# A helical minibinder and its interface with a DUF2513 protein

Target, a DUF2513 domain-containing protein from Pseudomonadota: MIKNWSIIRAILLRLEAASTANTALNAHQLPEYPEQEVAYNMRLLSEAGYIKADILESKSGDGRIAAAIARGLTNSGHDLLDTIRNDTVWAKIQETFKAKSIDMTFDLVITVGKRIMESLLS

Starting minibinder, 65 residues: SIEEIFKALFELAKKNDYKGMVKVLKEAMEKGELTDEQAAEFFNKFFDFIEADGDDYEAALEALQ

Predicted structure:
């Protein structure tokens, strides 16, 4: 399984829309995506420090996830979402990486996104 | 036992203690008391039951079917 930015955006947007501190997002609550892919991207976001999550890993050790929930955005998670939430900015980010054939790492997406946002505000 | 695991998960889910639920299920999987599939089912079903404002143990047992 791989990093999927459509799933990452969906997770972040759903967590922002949560109205209470006890509201959580279960990986199976994004039915437009396979649960295993949602769970994997929740784990990536949590390991990178963008969300708070509780992950139940399979005992097989094959990297499968039995269950996953996201409890909220961290401060860095809010900053990431601020960078990628806007559809115009997001489209320009994706065009930039596609044109250069460069992988969309978290750090590069934030850097490029902030530059695009600054350009649009000037 | 499975029944004891179920009762523990129910009480933890009522408290939104997802970390505790993960711990209980991880231990049960390591001991061979639950398969990975059963653990996933229990976690997700209790999550959905509590999210729907469930509060009755008997109703929770029925929801797992």

All structures and binding effects described here were inferred by computation, and none was measured.

## The site

Binder helix 2 lay against the target's strands. Its Tyr18 rested on target Ala24, Asp54, Ile69 and Arg71, and its Val22 on target Asp54, Ile55 and Leu56. Binder Leu25 and Met29 also met Leu56, with Met29 reaching the target loop at Ser58 and Lys59.

In binder helix 3, Asp36 hydrogen-bonded to that loop, Ala40 touched target Ala66, and Phe43 covered target Ala67 and Ile69. Binder Phe47 lay against target Ala24, Asn26, Gln29 and Ile69. Around it, hydrogen bonds joined binder Asn44 to target Asn26 and Glu35, binder Asp48 to target His28, and binder Glu51 to target Gln29.

Every substitution was in the binder. Each variant was built on and compared with the best design so far, called the reference.

## Around binder Phe47

The substitution p.Phe49Tyr roughly matched the reference in predicted binding and was not kept. Neither ring at this helix 3 position held a lasting contact with the target, so the added hydroxyl apparently had no partner there.

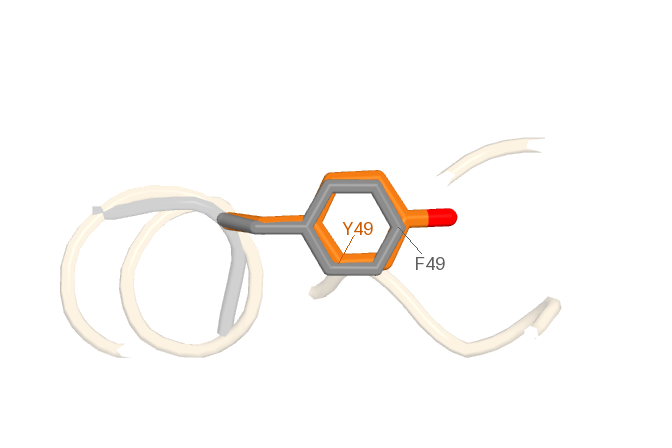
The p.Phe49Tyr site, with the old side chain gray and the new one orange; target residues, blue in close-ups, are too distant to appear here. Throughout, dashed lines are the polar contacts of just the one model drawn; the text goes by what most predictions agree on, which may be fewer bonds.

With the reference as the baseline, p.Phe47Arg lowered predicted affinity. The arginine kept target Asn26, hydrogen-bonded to His28 and formed a salt bridge with Glu35, but gave up the ring's contacts with Ala24, Gln29 and Ile69. Binder Tyr18 and Val22 also lost some packing, despite gains elsewhere. The new polar links probably could not replace a broad, flat ring.

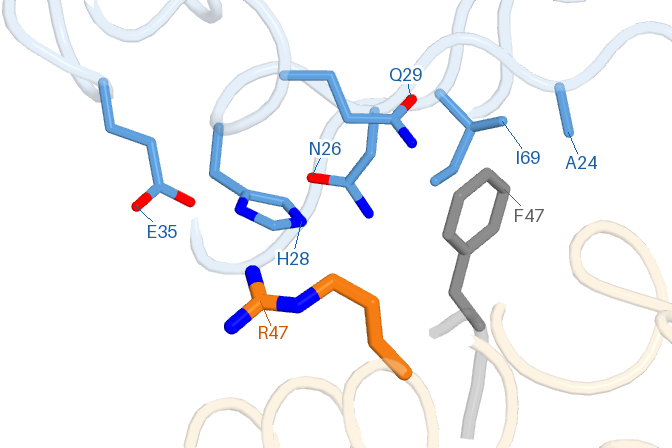
The p.Phe47Arg site with target Ala24, Asn26, His28, Gln29, Glu35 and Ile69.

## Target Leu56 and the adjoining loop

For p.Leu25Glu + p.Leu34Val, the computed verdict was much poorer binding. Binder Leu25 had packed against target Leu56, while Leu34, in a binder loop, had only grazed target Lys59. The variant could not be placed reliably on the target. A carboxylate beside a leucine would plausibly be costly, since it must shed water without gaining a partner, but the two substitutions were not separated.

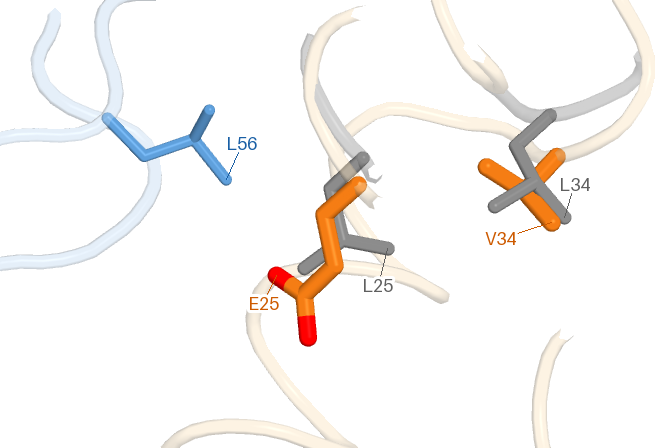
The p.Leu25Glu + p.Leu34Val sites with target Leu56.

Applied to the reference, p.Met29Ser strongly disfavored modelled binding. The methionine had stretched from helix 2 across target Leu56, Ser58 and Lys59. No trustworthy complex emerged with serine, so its contacts were unknown, although such a short, polar side chain seemed unlikely to cover the same surface.

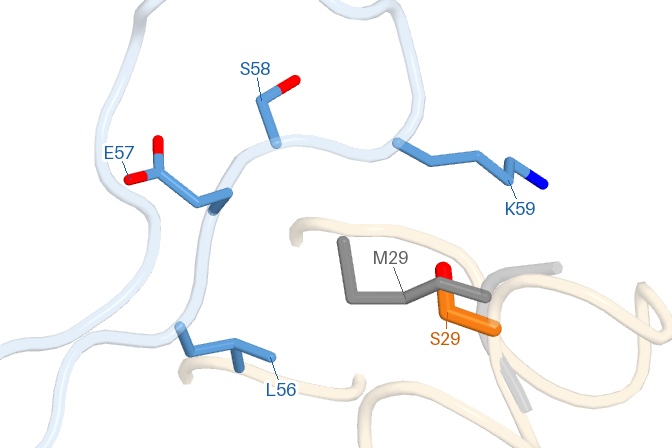
The p.Met29Ser site with target Leu56, Glu57, Ser58 and Lys59.

## Polar positions along helices 2 and 3

The variant p.Asn44Tyr was predicted to underperform the reference. Asparagine had rested against target His28 while hydrogen-bonding to Asn26 and Glu35. Tyrosine packed more widely, on target Asn26, His28, Ala67 and Ile69, and bonded to the Ala68 backbone, but both original hydrogen bonds disappeared. A compact amide, able to donate and accept hydrogen bonds, appeared to suit this polar patch better.

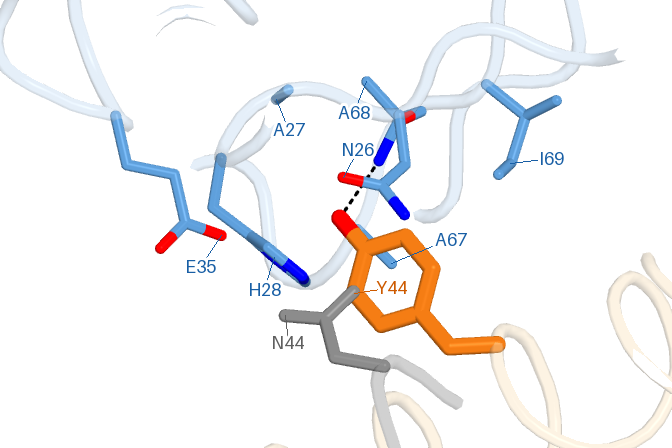
The p.Asn44Tyr site with target Asn26, Ala27, His28, Glu35, Ala67, Ala68 and Ile69.

Relative to the reference, p.Lys19Asp reduced expected affinity. The helix 2 lysine had merely brushed target Asp54. Aspartate gained a salt bridge with target Arg71 but brought its negative charge close to Asp54, and binder Tyr18 and Val22 lost contacts along that strand. Repulsion and looser packing may have outweighed the new ion pair.

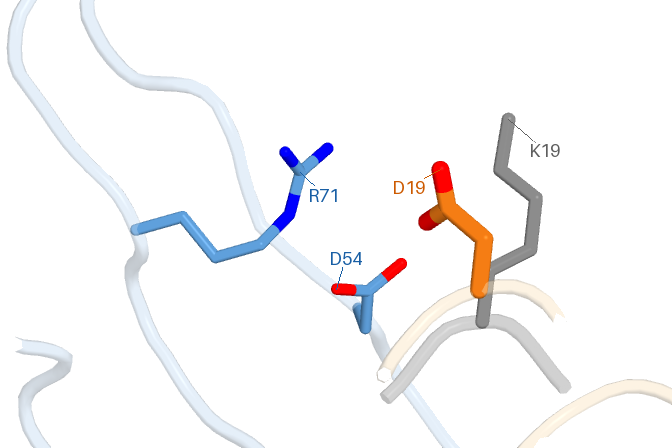
The p.Lys19Asp site with target Asp54 and Arg71.

Modelled binding worsened with p.Lys26Ile. Lysine at this helix 2 position had skimmed target Leu56, and isoleucine did no more than skim Leu56 and Lys59. Meanwhile, binder Tyr18 lost target Asp54 and Arg71, and binder Val22 lost target Ile55. The extra hydrophobicity thus bought no firm contact and may have unsettled the rest of the helix.

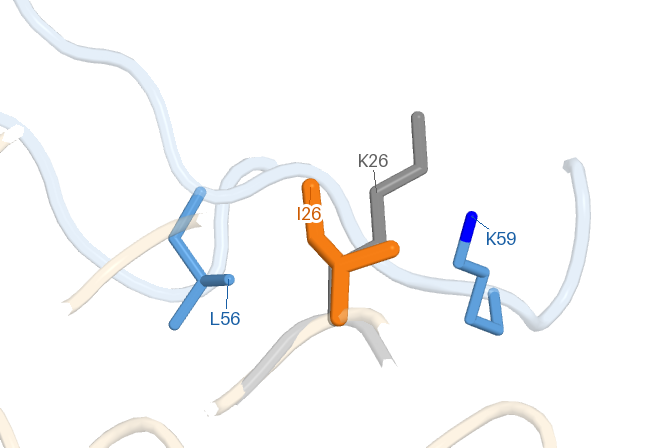
The p.Lys26Ile site with target Leu56 and Lys59.

Introduced together, p.Phe43Asn + p.Asn44Asp heavily disfavored predicted binding, and no dependable bound arrangement was found. One substitution removed the ring that had covered target Ala67 and Ile69. The other replaced a hydrogen-bond donor to target Glu35 with a like charge. Either could have done harm, and their shares remained unknown.

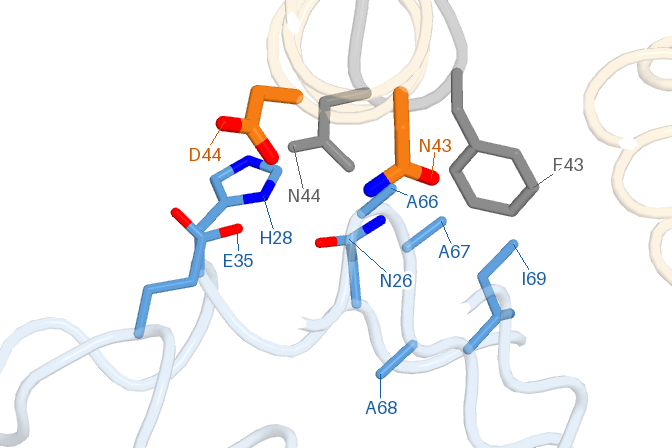
The p.Phe43Asn + p.Asn44Asp sites with target Asn26, His28, Glu35, Ala66, Ala67, Ala68 and Ile69.

The substitution p.Lys19Tyr fell short of the reference in computed binding. The ring packed against target Asp54, which lysine had hardly reached, but binder Tyr18 lost target Asp54 and Arg71, and binder Val22 lost target Ile55. The local gain seemed to come at its neighbors' expense. The starting design remained the reference.

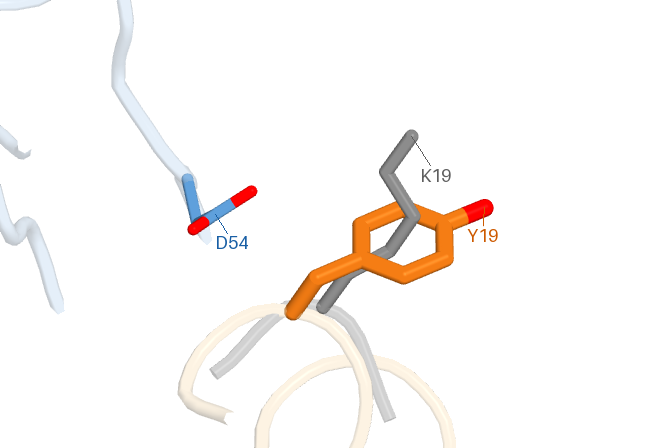
The p.Lys19Tyr site with target Asp54.

## The middle of helix 3

Against that baseline, p.Phe46Met greatly raised predicted affinity, and the variant became the reference. Neither residue made a persistent target contact, so the contacts did not explain the gain. A flexible methionine might have let the binder's helices settle together more comfortably, though this was conjecture.

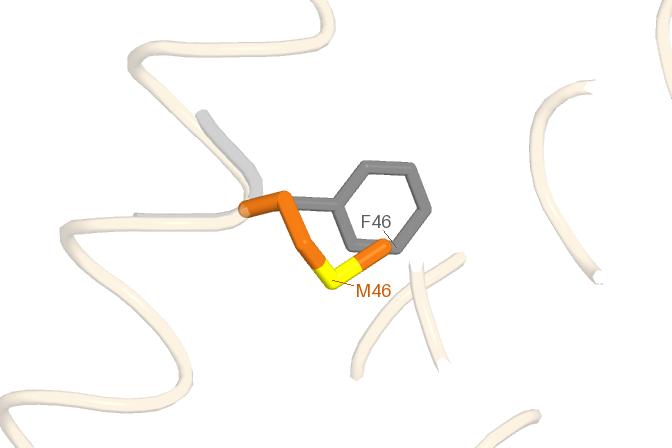
The p.Phe46Met site, with no target residue near enough to draw.

The computed verdict on p.Ala40Gly was improved binding, and it was carried forward with Met46. Alanine had packed against target Ala66, whereas glycine lay only lightly against target Leu56, Ala66 and Ala67. Glycine usually costs a helix some stability, but removing the methyl group may have eased a tight approach to the target's strands.

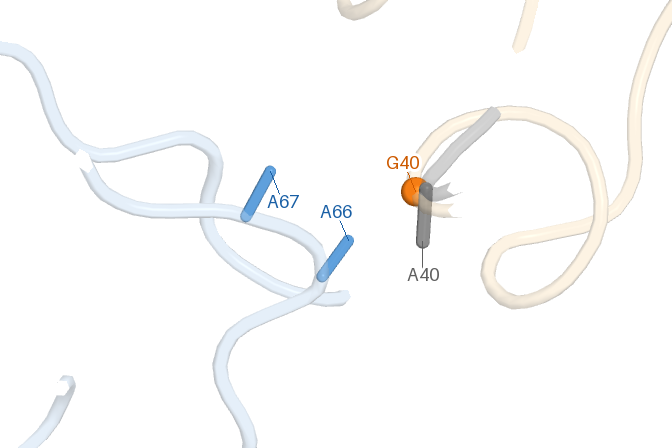
The p.Ala40Gly site with target Ala66 and Ala67.

Applied to this new reference, p.Phe47Tyr + p.Asp48Ala strongly disfavored modelled binding. Tyrosine preserved the ring's packing on target Asn26, Gln29 and Ile69, adding hydrogen bonds to Gln29 and the Ala24 backbone. Alanine, however, lost the aspartate's hydrogen bond to target His28, and binder Asn44 also slipped off that histidine.

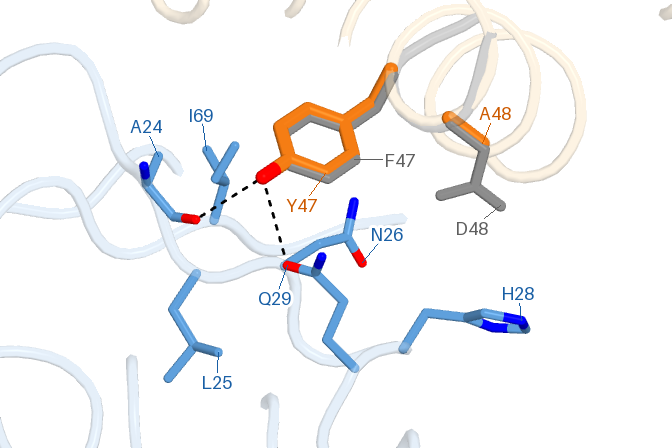
The p.Phe47Tyr + p.Asp48Ala sites with target Ala24, Leu25, Asn26, His28, Gln29 and Ile69.

On its own, p.Phe47Tyr approximately matched the reference in predicted binding and was not adopted. It kept the same packing and made the same new hydrogen bonds, which perhaps only repaid the cost of taking the hydroxyl out of water. The comparison pointed to p.Asp48Ala as the source of the preceding large loss, probably through weaker engagement of target His28.

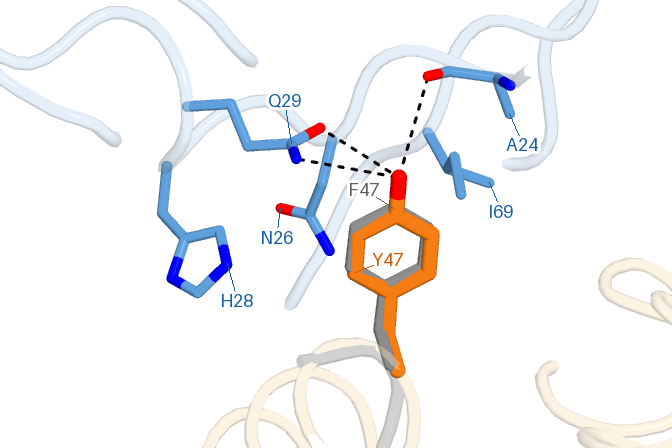
The p.Phe47Tyr site with target Ala24, Asn26, His28, Gln29 and Ile69.

## The contact helices and the scaffold behind them

Compared with the reference, p.Lys19Arg + p.Met29Tyr sharply lowered expected affinity. Where lysine had brushed target Asp54, arginine approached the like charge of target Arg71. Tyrosine retained methionine's packing on target Leu56 and its backbone hydrogen bond to Lys59, while adding packing on Lys59 and Ala66 and bonds to the Glu57 and Lys59 backbones. Binder Lys26 even gained a salt bridge with target Asp54, yet binder Tyr18 and Val22 again lost contacts. Charge repulsion or displacement by the bulky ring could have been responsible, and neither substitution was tested alone.

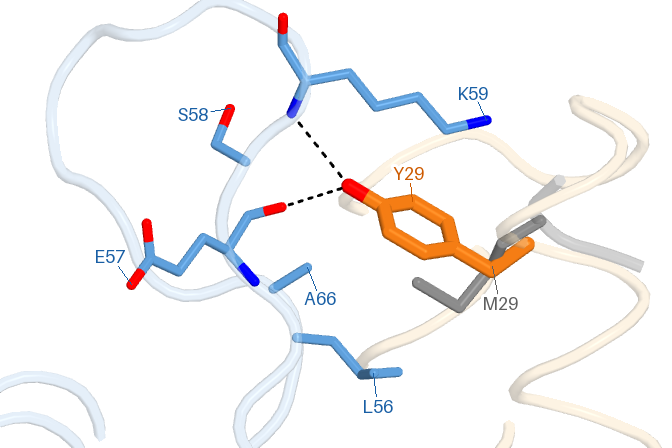
The p.Met29Tyr site, with the old binder laid onto the new pose, beside target Leu56, Glu57, Ser58, Lys59 and Ala66.

With p.Phe6Ile + p.Asp53Gly, computed binding improved, and both substitutions entered the reference. Binder position 6 lay in helix 1 and position 53 in a loop, neither in sustained contact with the target before or after. An effect on the binder's own fold was plausible, but the contacts offered no explanation, and the gain could not be assigned to either change.

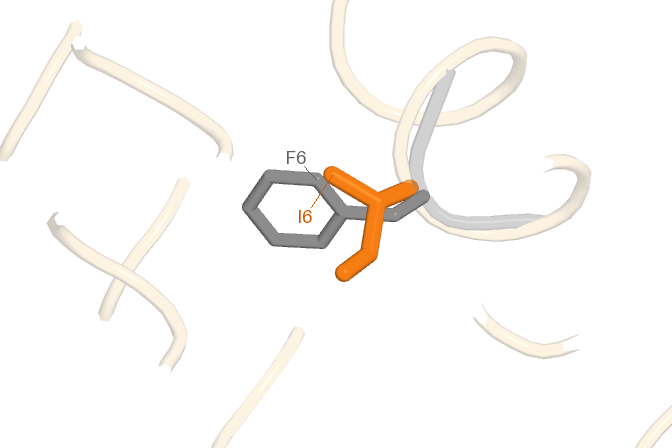
The p.Phe6Ile site, with no target residue close enough to show.

The variant p.Asn44Lys underperformed the reference by a wide margin in predicted binding. Lysine stayed against target His28 and formed a salt bridge with Glu35, but the hydrogen bond to Asn26 was gone. As with tyrosine here, the result suggested that linking target Asn26 and Glu35 mattered more than the replacement contacts.

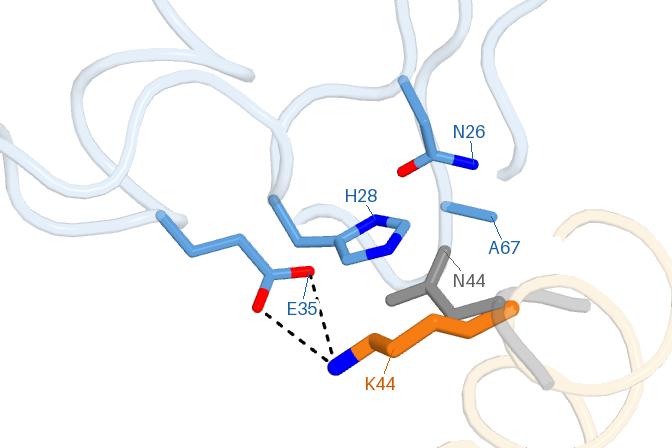
The p.Asn44Lys site with target Asn26, His28, Glu35 and Ala67.

## The interface as a whole

The best design carried p.Phe6Ile + p.Ala40Gly + p.Phe46Met + p.Asp53Gly. It was predicted to bind far better than the starting design, and its interface was modelled with confidence.

Final sequence: SIEEIIKALFELAKKNDYKGMVKVLKEAMEKGELTDEQAGEFFNKMFDFIEAGGDDYEAALEALQ

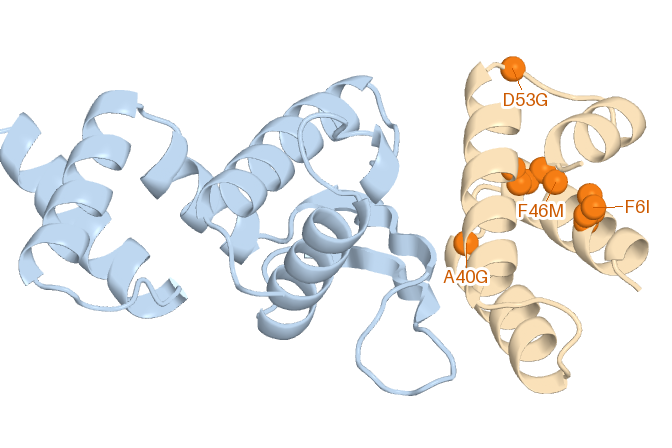
The whole final complex, with the target pale blue, the binder pale orange and the side chains that differ from the start as orange spheres.

Along the target's strands, the predictions favored preserving aromatic and nonpolar cover: binder Tyr18 against target Asp54, Ile69 and Arg71, binder Val22, Leu25 and a long Met29 around target Leu56, and binder Phe43 over target Ala67 and Ile69. Binder Tyr18 and Val22 were never substituted, but their contacts repeatedly eroded in poorer variants. At binder position 47, phenylalanine and tyrosine served about equally well.

At the polar patch, the predictions favored an amide at binder position 44, linking target Asn26 and Glu35, and aspartate at binder position 48, facing target His28. Binder Asp36 and Glu51 kept their flanking hydrogen bonds, although their importance went untested. The gains came from a minimal residue at binder position 40 and from substitutions away from the contact surface, most notably binder Met46.

The predictions argued against trading nonpolar cover for short polar or charged side chains, placing like charges near target Asp54 or Arg71, and assuming that lightly engaged residues such as binder Lys19 and Lys26 were free to change. New salt bridges and hydrogen bonds did not raise predicted affinity when established contacts were lost along the way.